# Fitting a minibinder to a carboxymuconolactone decarboxylase-like protein

This site on a carboxymuconolactone decarboxylase-like domain-containing protein from Planctomycetota mixes hydrocarbon and aromatic side chains with charged and polar ones. A binder has to cover the greasy parts without stranding polar groups away from water or a partner. All structures here are modeled, so read every effect on binding as a prediction rather than a measurement.

Target: MAYAQPLSINEAPDAAKPILEAIEEKFGQSMNIFSTLAHQPDVLGGMTQINDGLQNDLPAKYRELAYYKASQLNSCDYCSHYHRQAAKKAGLSEQQLDSMNVSAGDLFDDKEQAVLKYAEQLTTKANVDASVVKELKLFLNEKQLVTLAAAVALANFTNRVNHGLDIELP

Starting binder: SLAEAYKLIYKIAKAIAKILSKLPEEEKEKIVKKIKDYLNKLIAENKDDDERRLYRQFIIVLKILANKDSDDAFI

Here is the predicted structure of the unmutated complex.
């Protein structure tokens, strides 16, 4: 059971209400992570702004691949559910998403494999081998590399918020 | 009141986003950036926490409603 109650728009602090309204209009539904973060409107707002910044420069395919990989490694069913959908929209196949192991290498090209290695190492070890970064820099500029790092960190952030508050799928 | 101001920013941001949706994507992005840059300047100059938050929330709401990034799914 969730440790903090998800707030309806009416129940939310005034500073969170317009954000929740906008999210519901964009996605056609409320989502428990937003409704729960609404208890702290500045955290809700900050996370939304980080996510907005991640939509630029780095191709959506790599962003969602990394996000989904981190979410799988952390066993976050909430994030995996929503980001599987986003990953499919970004061009990842069902077969790729069912086989997030790097050893299934025929399913992922060299660039995708480098992204997967990065997400795995940063998630499991909180560090990344310089060789993996060198592989990424062959096709990512520094702005894109920073975006990838932030995307994996955000995935870990939301995975932990969901688990730490036992946030449920609808 | 501050509560009324928060309700108003959603309505204003939605109206602006609707007008901007009639523009080419590049022009829309340029205008949103100008609005964001101006409000960020006001935030940086403002010592009132409530006013800074109000401007910040406006930027967030405008970006959500103006960006058709319907394929983004941060959780």
């Amino acid at each position: 059971m969730a440790y903090a109650q998800p707030l309806s728009i009416n129940e939310a602090p005034d500073a969170a209400k317009p954000i929740l309204e906008a999210i519901e209009e964009k996605f056609g539904q409320s989502m428990n992570i937003f409704s729960t973060l609404a208890h702290q409107p500045d955290v809700l707002g900050g996370m939304t702004q980080i996510n907005d910044g991640l939509q630029n420069d780095l191709p959506a395919k790599y962003r969602e691949l990394a996000y989904y990989k981190a979410s799988q490694l952390n066993s976050c069913d909430y994030c995996s559910h929503y980001h599987r959908q986003a990953a499919k929209k970004a061009g990842l196949s069902e077969q790729q998403l069912d086989s997030m192991n790097v050893s299934a290498g025929d399913l992922f090209d060299d660039k995708e494999q480098a992204v997967l290695k990065y997400a795995e190492q940063l998630t499991t070890k909180a560090n990344v081998d310089a060789s993996v970064v060198k592989e990424l820099k062959l096709f990512l500029n520094e702005k894109q590399l920073v975006t990838l790092a932030a995307a994996v960190a955000l995935a870990n952030f939301t995975n932990r918020v969901n688990h730490g508050l036992d946030i449920e799928l609808p | 009141s501050l509560a009324e101001a928060y309700k108003l920013i959603y309505k204003i941001a939605k109206a602006i986003a609707k007008i901007l949706s009639k523009l080419p994507e590049e022009e829309k992005e340029k205008i949103v950036k100008k609005i964001k840059d101006y409000l960020n300047k006001l935030i940086a100059e403002n010592k009132d926490d409530d006013e800074r938050r109000l401007y910040r929330q406006f930027i967030i709401v405008l970006k959500i409603l103006a960006n058709k990034d319907s394929d983004d799914a941060f959780i």

The 75-residue binder meets the target through helix 1, helix 3 and a C-terminal loop. Mutations always refer to the binder, and each trial is compared with the template, the best design so far.

## Trial 1: Y10S + I64V

Y10S + I64V is predicted to be damaging. In helix 1, Y10 covers target P18, E21 and A22 and hydrogen-bonds to target E25, whereas serine only hydrogen-bonds to E21. In helix 3, V64 keeps isoleucine's contacts with target A22 and K26. The missing ring is a plausible cause, though neither mutation is tested alone.

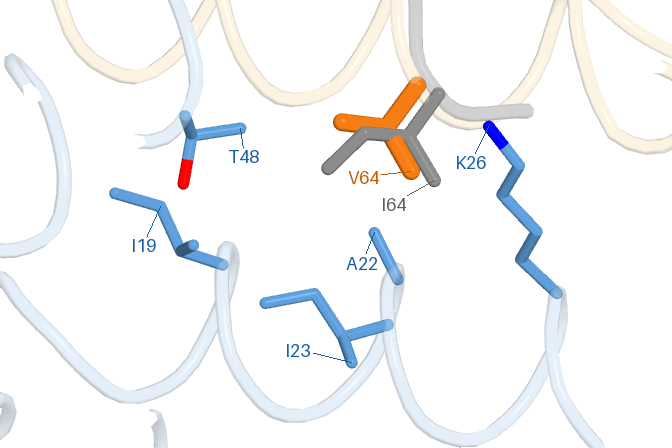
I64V near target A22, I23 and K26, with the old side chain gray, the new one orange and target residues blue. The close-ups each come from a single predicted structure, whose polar contacts are dashed; the text goes by what most predictions agree on, which may be fewer bonds.

## Trial 2: A3L + Y10E

With A3L + Y10E, predicted affinity decreases sharply. L3 extends helix 1's reach to target D14 and K17. However, E10 gives up tyrosine's contacts with target A22 and E25 and puts a negative charge beside target E21. Repulsion probably compounds the loss of the ring.

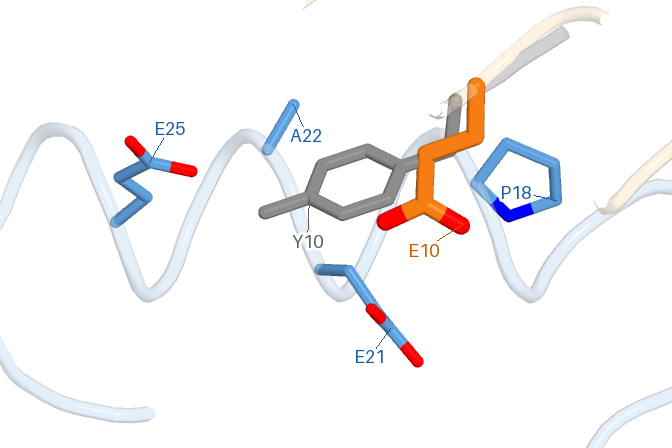
Y10E with target P18, E21, A22 and E25.

## Trial 3: V61A + D69A

V61A + D69A is predicted to be neutral, and the template stays. Alanine at 61 in helix 3 still touches target P18 but loses target I19. Loop residue 69 goes from no stable contact to grazing target K26. Binder I64 picks up target I23, which may offset the lost packing.

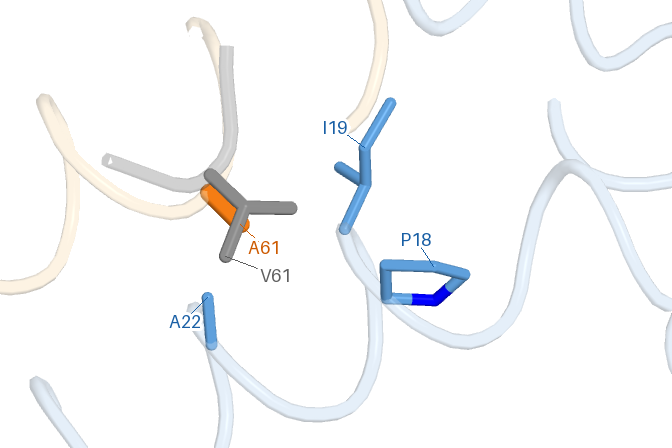
V61A with target P18, I19 and A22.

## Trial 4: R53G

R53G is predicted to be tolerated, with no gain to carry forward. Glycine removes helix 3's contact with target A15 at this position, along with arginine's salt bridge to target D42. That ion pair appears dispensable, perhaps because water competes for both charges.

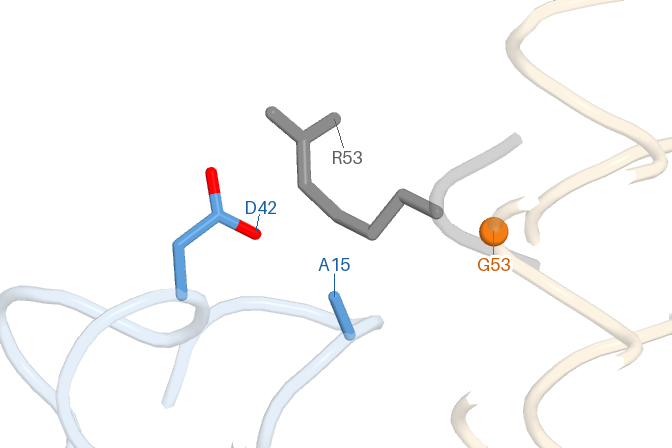
R53G with target A15 and D42.

## Trial 5: K14R + F74L

Predicted affinity holds steady with K14R + F74L, so the template is unchanged. R14 preserves helix 1's salt bridge to target E25. In the loop, F74 lies against target F34, M47, T48 and N51, while leucine moves over to target Y67 and H83. The phenyl ring seems replaceable.

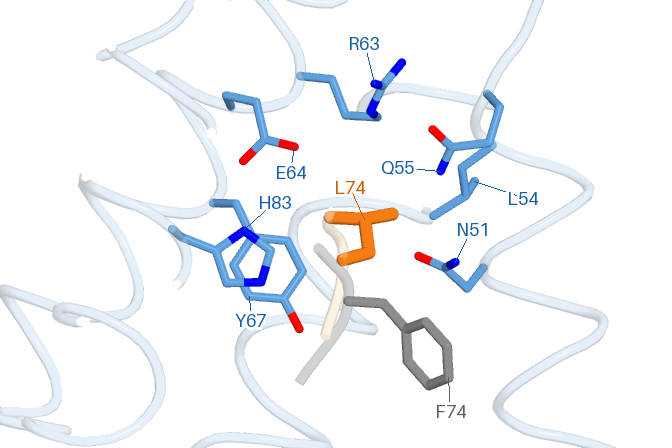
F74L with target N51, Q55, Y67 and H83.

## Trial 6: F74G + I75V

F74G + I75V comes out ahead in the prediction and becomes the template. G74 hydrogen-bonds through its backbone to target N51. V75 leaves isoleucine's contacts with target Y78 and Y82, keeps I33, and takes over F34, M47 and N51 from the departed phenylalanine. Its backbone hydrogen-bonds to target Y67 and H83. Glycine's flexibility may let the terminal valine settle into this pocket, but the credit belongs to the pair.

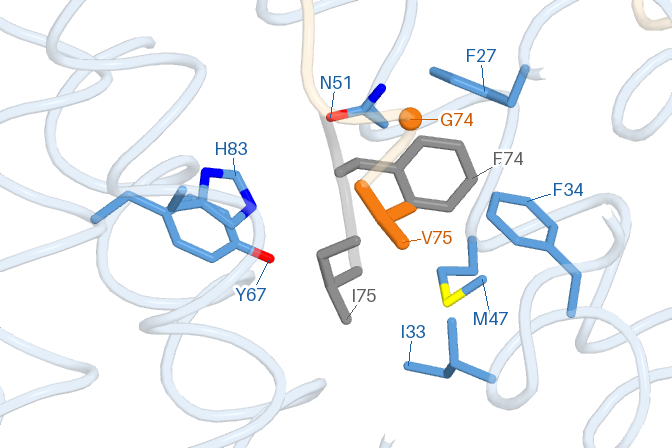
F74G + I75V with target I33, F34, M47, N51, Y67 and H83.

## Trial 7: Y6I + R56T

Y6I + R56T is predicted to be deleterious. Isoleucine in helix 1 retains tyrosine's contacts with target D14 and P18 but loses A15. In helix 3, R56 lies along target Q49 and forms a salt bridge with target D42, whereas threonine merely brushes Q49. Either loss could be responsible.

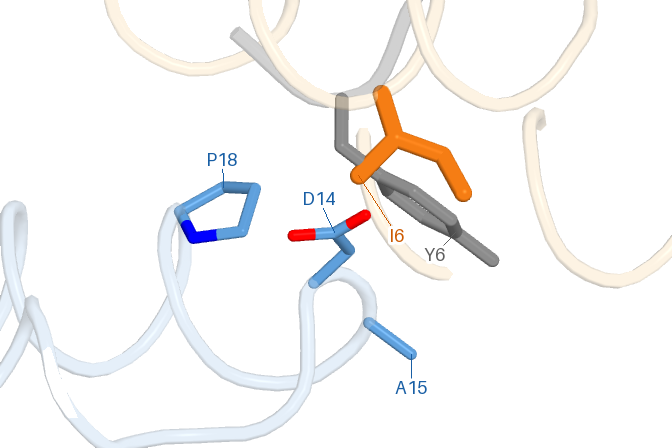
Y6I with target D14, A15 and P18.

## Trial 8: A73P

A73P comes out behind in the prediction. The loop alanine rests against target Y82 and H83, while proline meets target A86 instead. Binder S70 and D72 lose their polar links to target K26, and V75 loses its backbone bond to target Y67. Proline's constrained backbone likely distorts the loop.

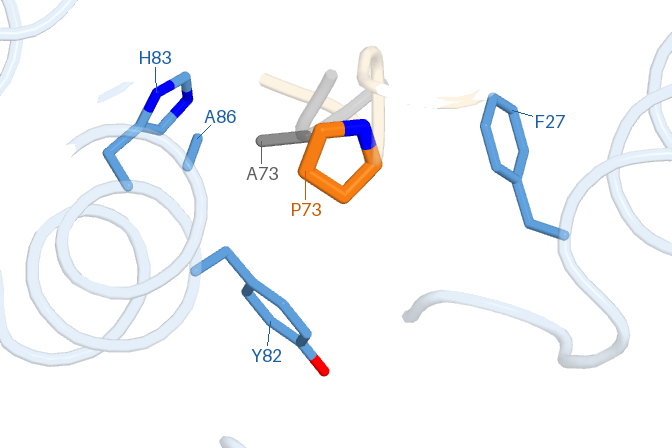
A73P with target Y82, H83 and A86.

## Trial 9: D72L

Predicted affinity decreases with D72L. The loop aspartate forms a salt bridge with target K26 and touches target Q55. Leucine trades these for packing against target F27 and N51, and binder K68 loses its salt bridge to target E25. The added hydrophobic contact apparently cannot repay the disrupted charge pairing.

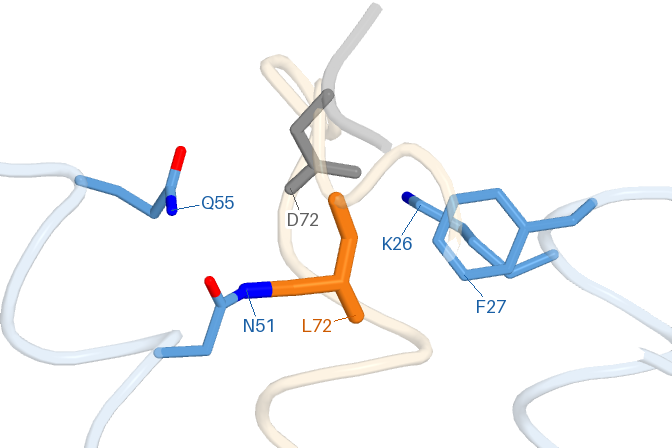
D72L with target K26, F27, N51 and Q55.

## Trial 10: D71V + A73Y

The loop pair D71V + A73Y is predicted to be damaging. V71 exchanges a salt bridge with target K89 for contact with target A86. Y73 leaves target Y82 and H83 for F27 and D52, hydrogen-bonding to the latter. The lost charge, the relocated side chain or both may be costly.

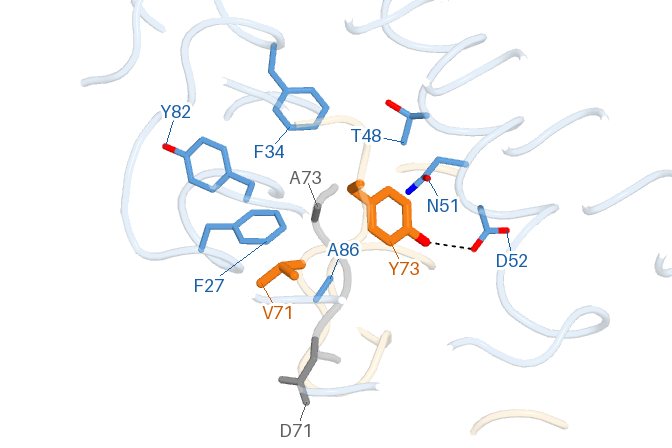
D71V + A73Y with target F27, D52, Y82 and A86, the old binder laid onto the new pose.

## Trial 11: A3H

A3H is predicted to be neutral and is not kept. Histidine maintains alanine's contact with target D14 and adds a hydrogen bond to it. Near the start of helix 1, that bond may do little more than replace one with water.

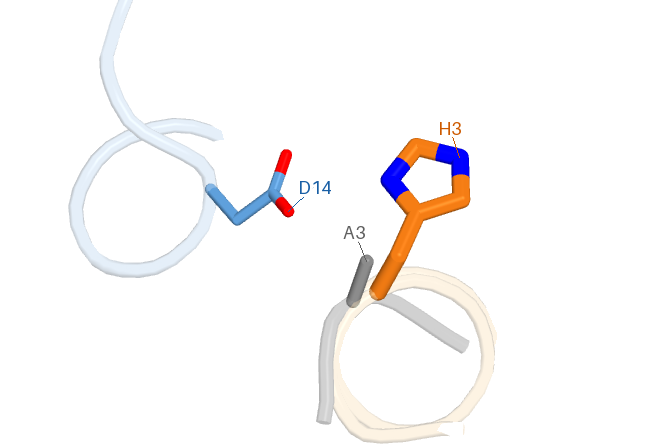
A3H with target D14.

## Trial 12: Q57T + A73F

Q57T + A73F falls behind the template in the prediction. T57 in helix 3 still touches target I19 but lacks glutamine's hydrogen bond to the target A15 backbone. F73 abandons target Y82 and H83 for F34, a partner of binder V75. Like proline and tyrosine, it fails to occupy alanine's spot, which suggests limited room, although Q57T may contribute.

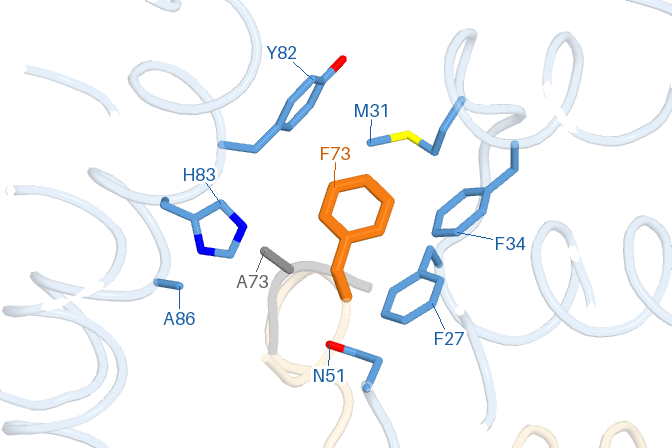
A73F with target F34, Y82 and H83.

## Trial 13: I19E + L20A

I19E + L20A is predicted to be beneficial and becomes the template. Neither of these helix 1 positions holds a stable target contact before or after. Binder K68 gains contact with target K26, but the contacts do not really explain the result.

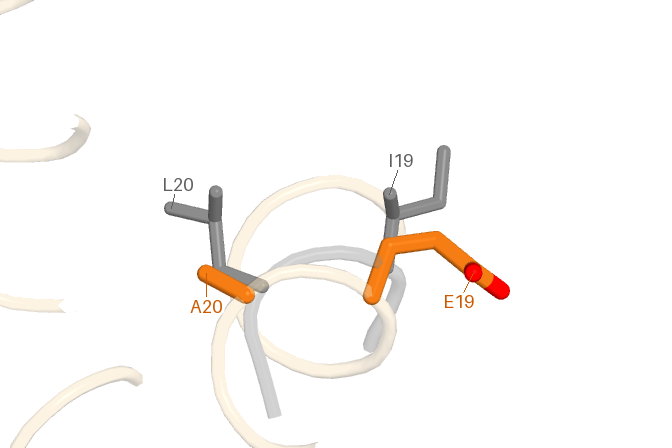
I19E + L20A, with no target residue close enough to be drawn.

## Trial 14: V75Y

V75Y is predicted to be deleterious. Tyrosine hydrogen-bonds to target N51 and lies against target Y67 and H83. It forfeits valine's packing with target I33, F34 and M47, as well as the backbone bonds to Y67 and H83. The ring is probably too large to sit as valine does.

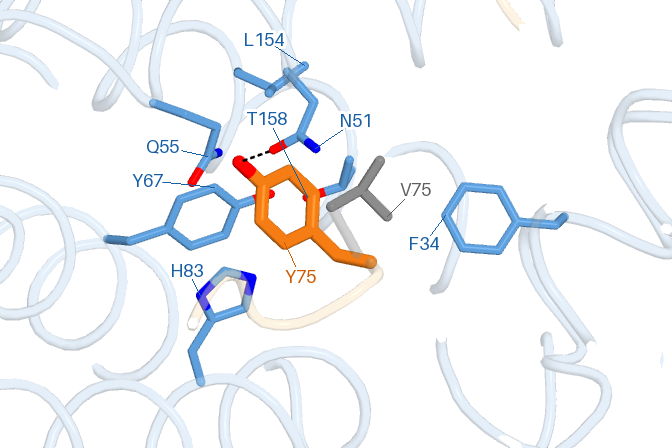
V75Y with target F34, N51, Y67 and H83.

## Trial 15: Q57V

Predicted affinity increases with Q57V, which joins the template. Glutamine's hydrogen bond to the target A15 backbone gives way to valine packing against target P18 and I19. This nonpolar patch seems to suit a compact hydrocarbon, which avoids the cost of stripping water from an amide.

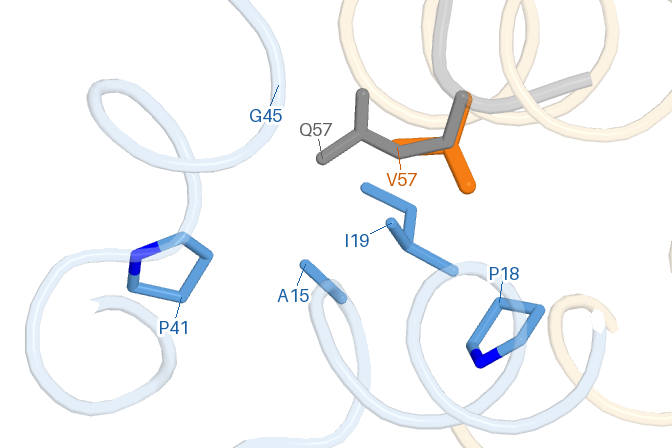
Q57V with target A15, P18 and I19.

## Trial 16: R56T

R56T alone is predicted to be tolerated, and the template stands. Here R56 has no stable target contact to lose, and threonine only skims target Q49. This hints that Y6I caused the drop in trial 7, but R56 had a salt bridge in that template, so the comparison is imperfect.

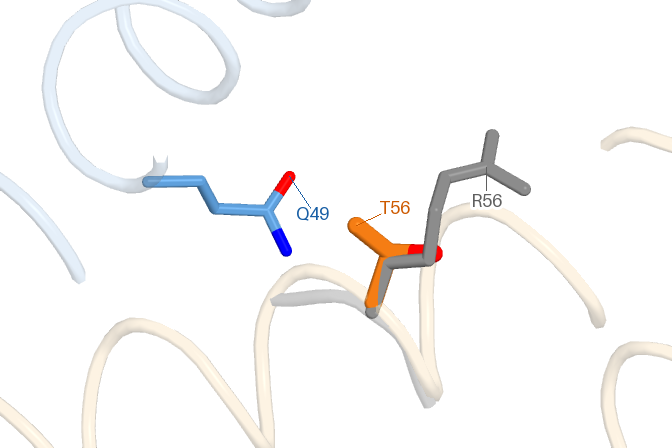
R56T with target Q49.

## The resulting design

The best design carries I19E + L20A + Q57V + F74G + I75V. It comes out far ahead of the starting binder in the prediction, with a confidently modeled interface.

Final binder: SLAEAYKLIYKIAKAIAKEASKLPEEEKEKIVKKIKDYLNKLIAENKDDDERRLYRVFIIVLKILANKDSDDAGV

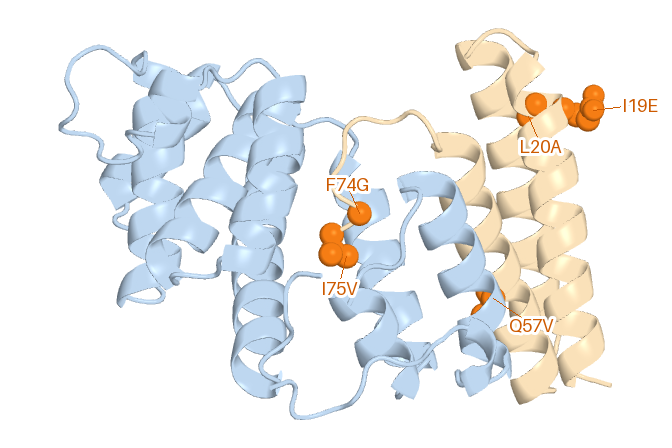
The whole final complex, with the target pale blue, the binder pale orange and side chains that differ from the start as orange spheres.

## What this target wants

The predictions favor nonpolar coverage of the target helix bearing P18, I19 and A22, supplied by binder Y6, Y10, V57, I60, V61, I64 and L65. Valine is preferred to glutamine at 57. Both tyrosines look worth keeping, though each is replaced only alongside another mutation. Avoid an acid at 10, next to target E21.

In the loop, the models favor a small residue at 73 against target Y82 and H83, then G74 paired with V75, which fills the target's I33, F34 and M47 pocket while its backbone binds Y67 and H83. Avoid proline at 73 and tyrosine at 75, and be wary of aromatics at 73.

Among the charges, the predictions support keeping binder D72 opposite target K26 and, less certainly, D71 opposite target K89. Binder lysines complement target E25 and D52, while positions 3, 53 and, in the final design, 56 appear forgiving.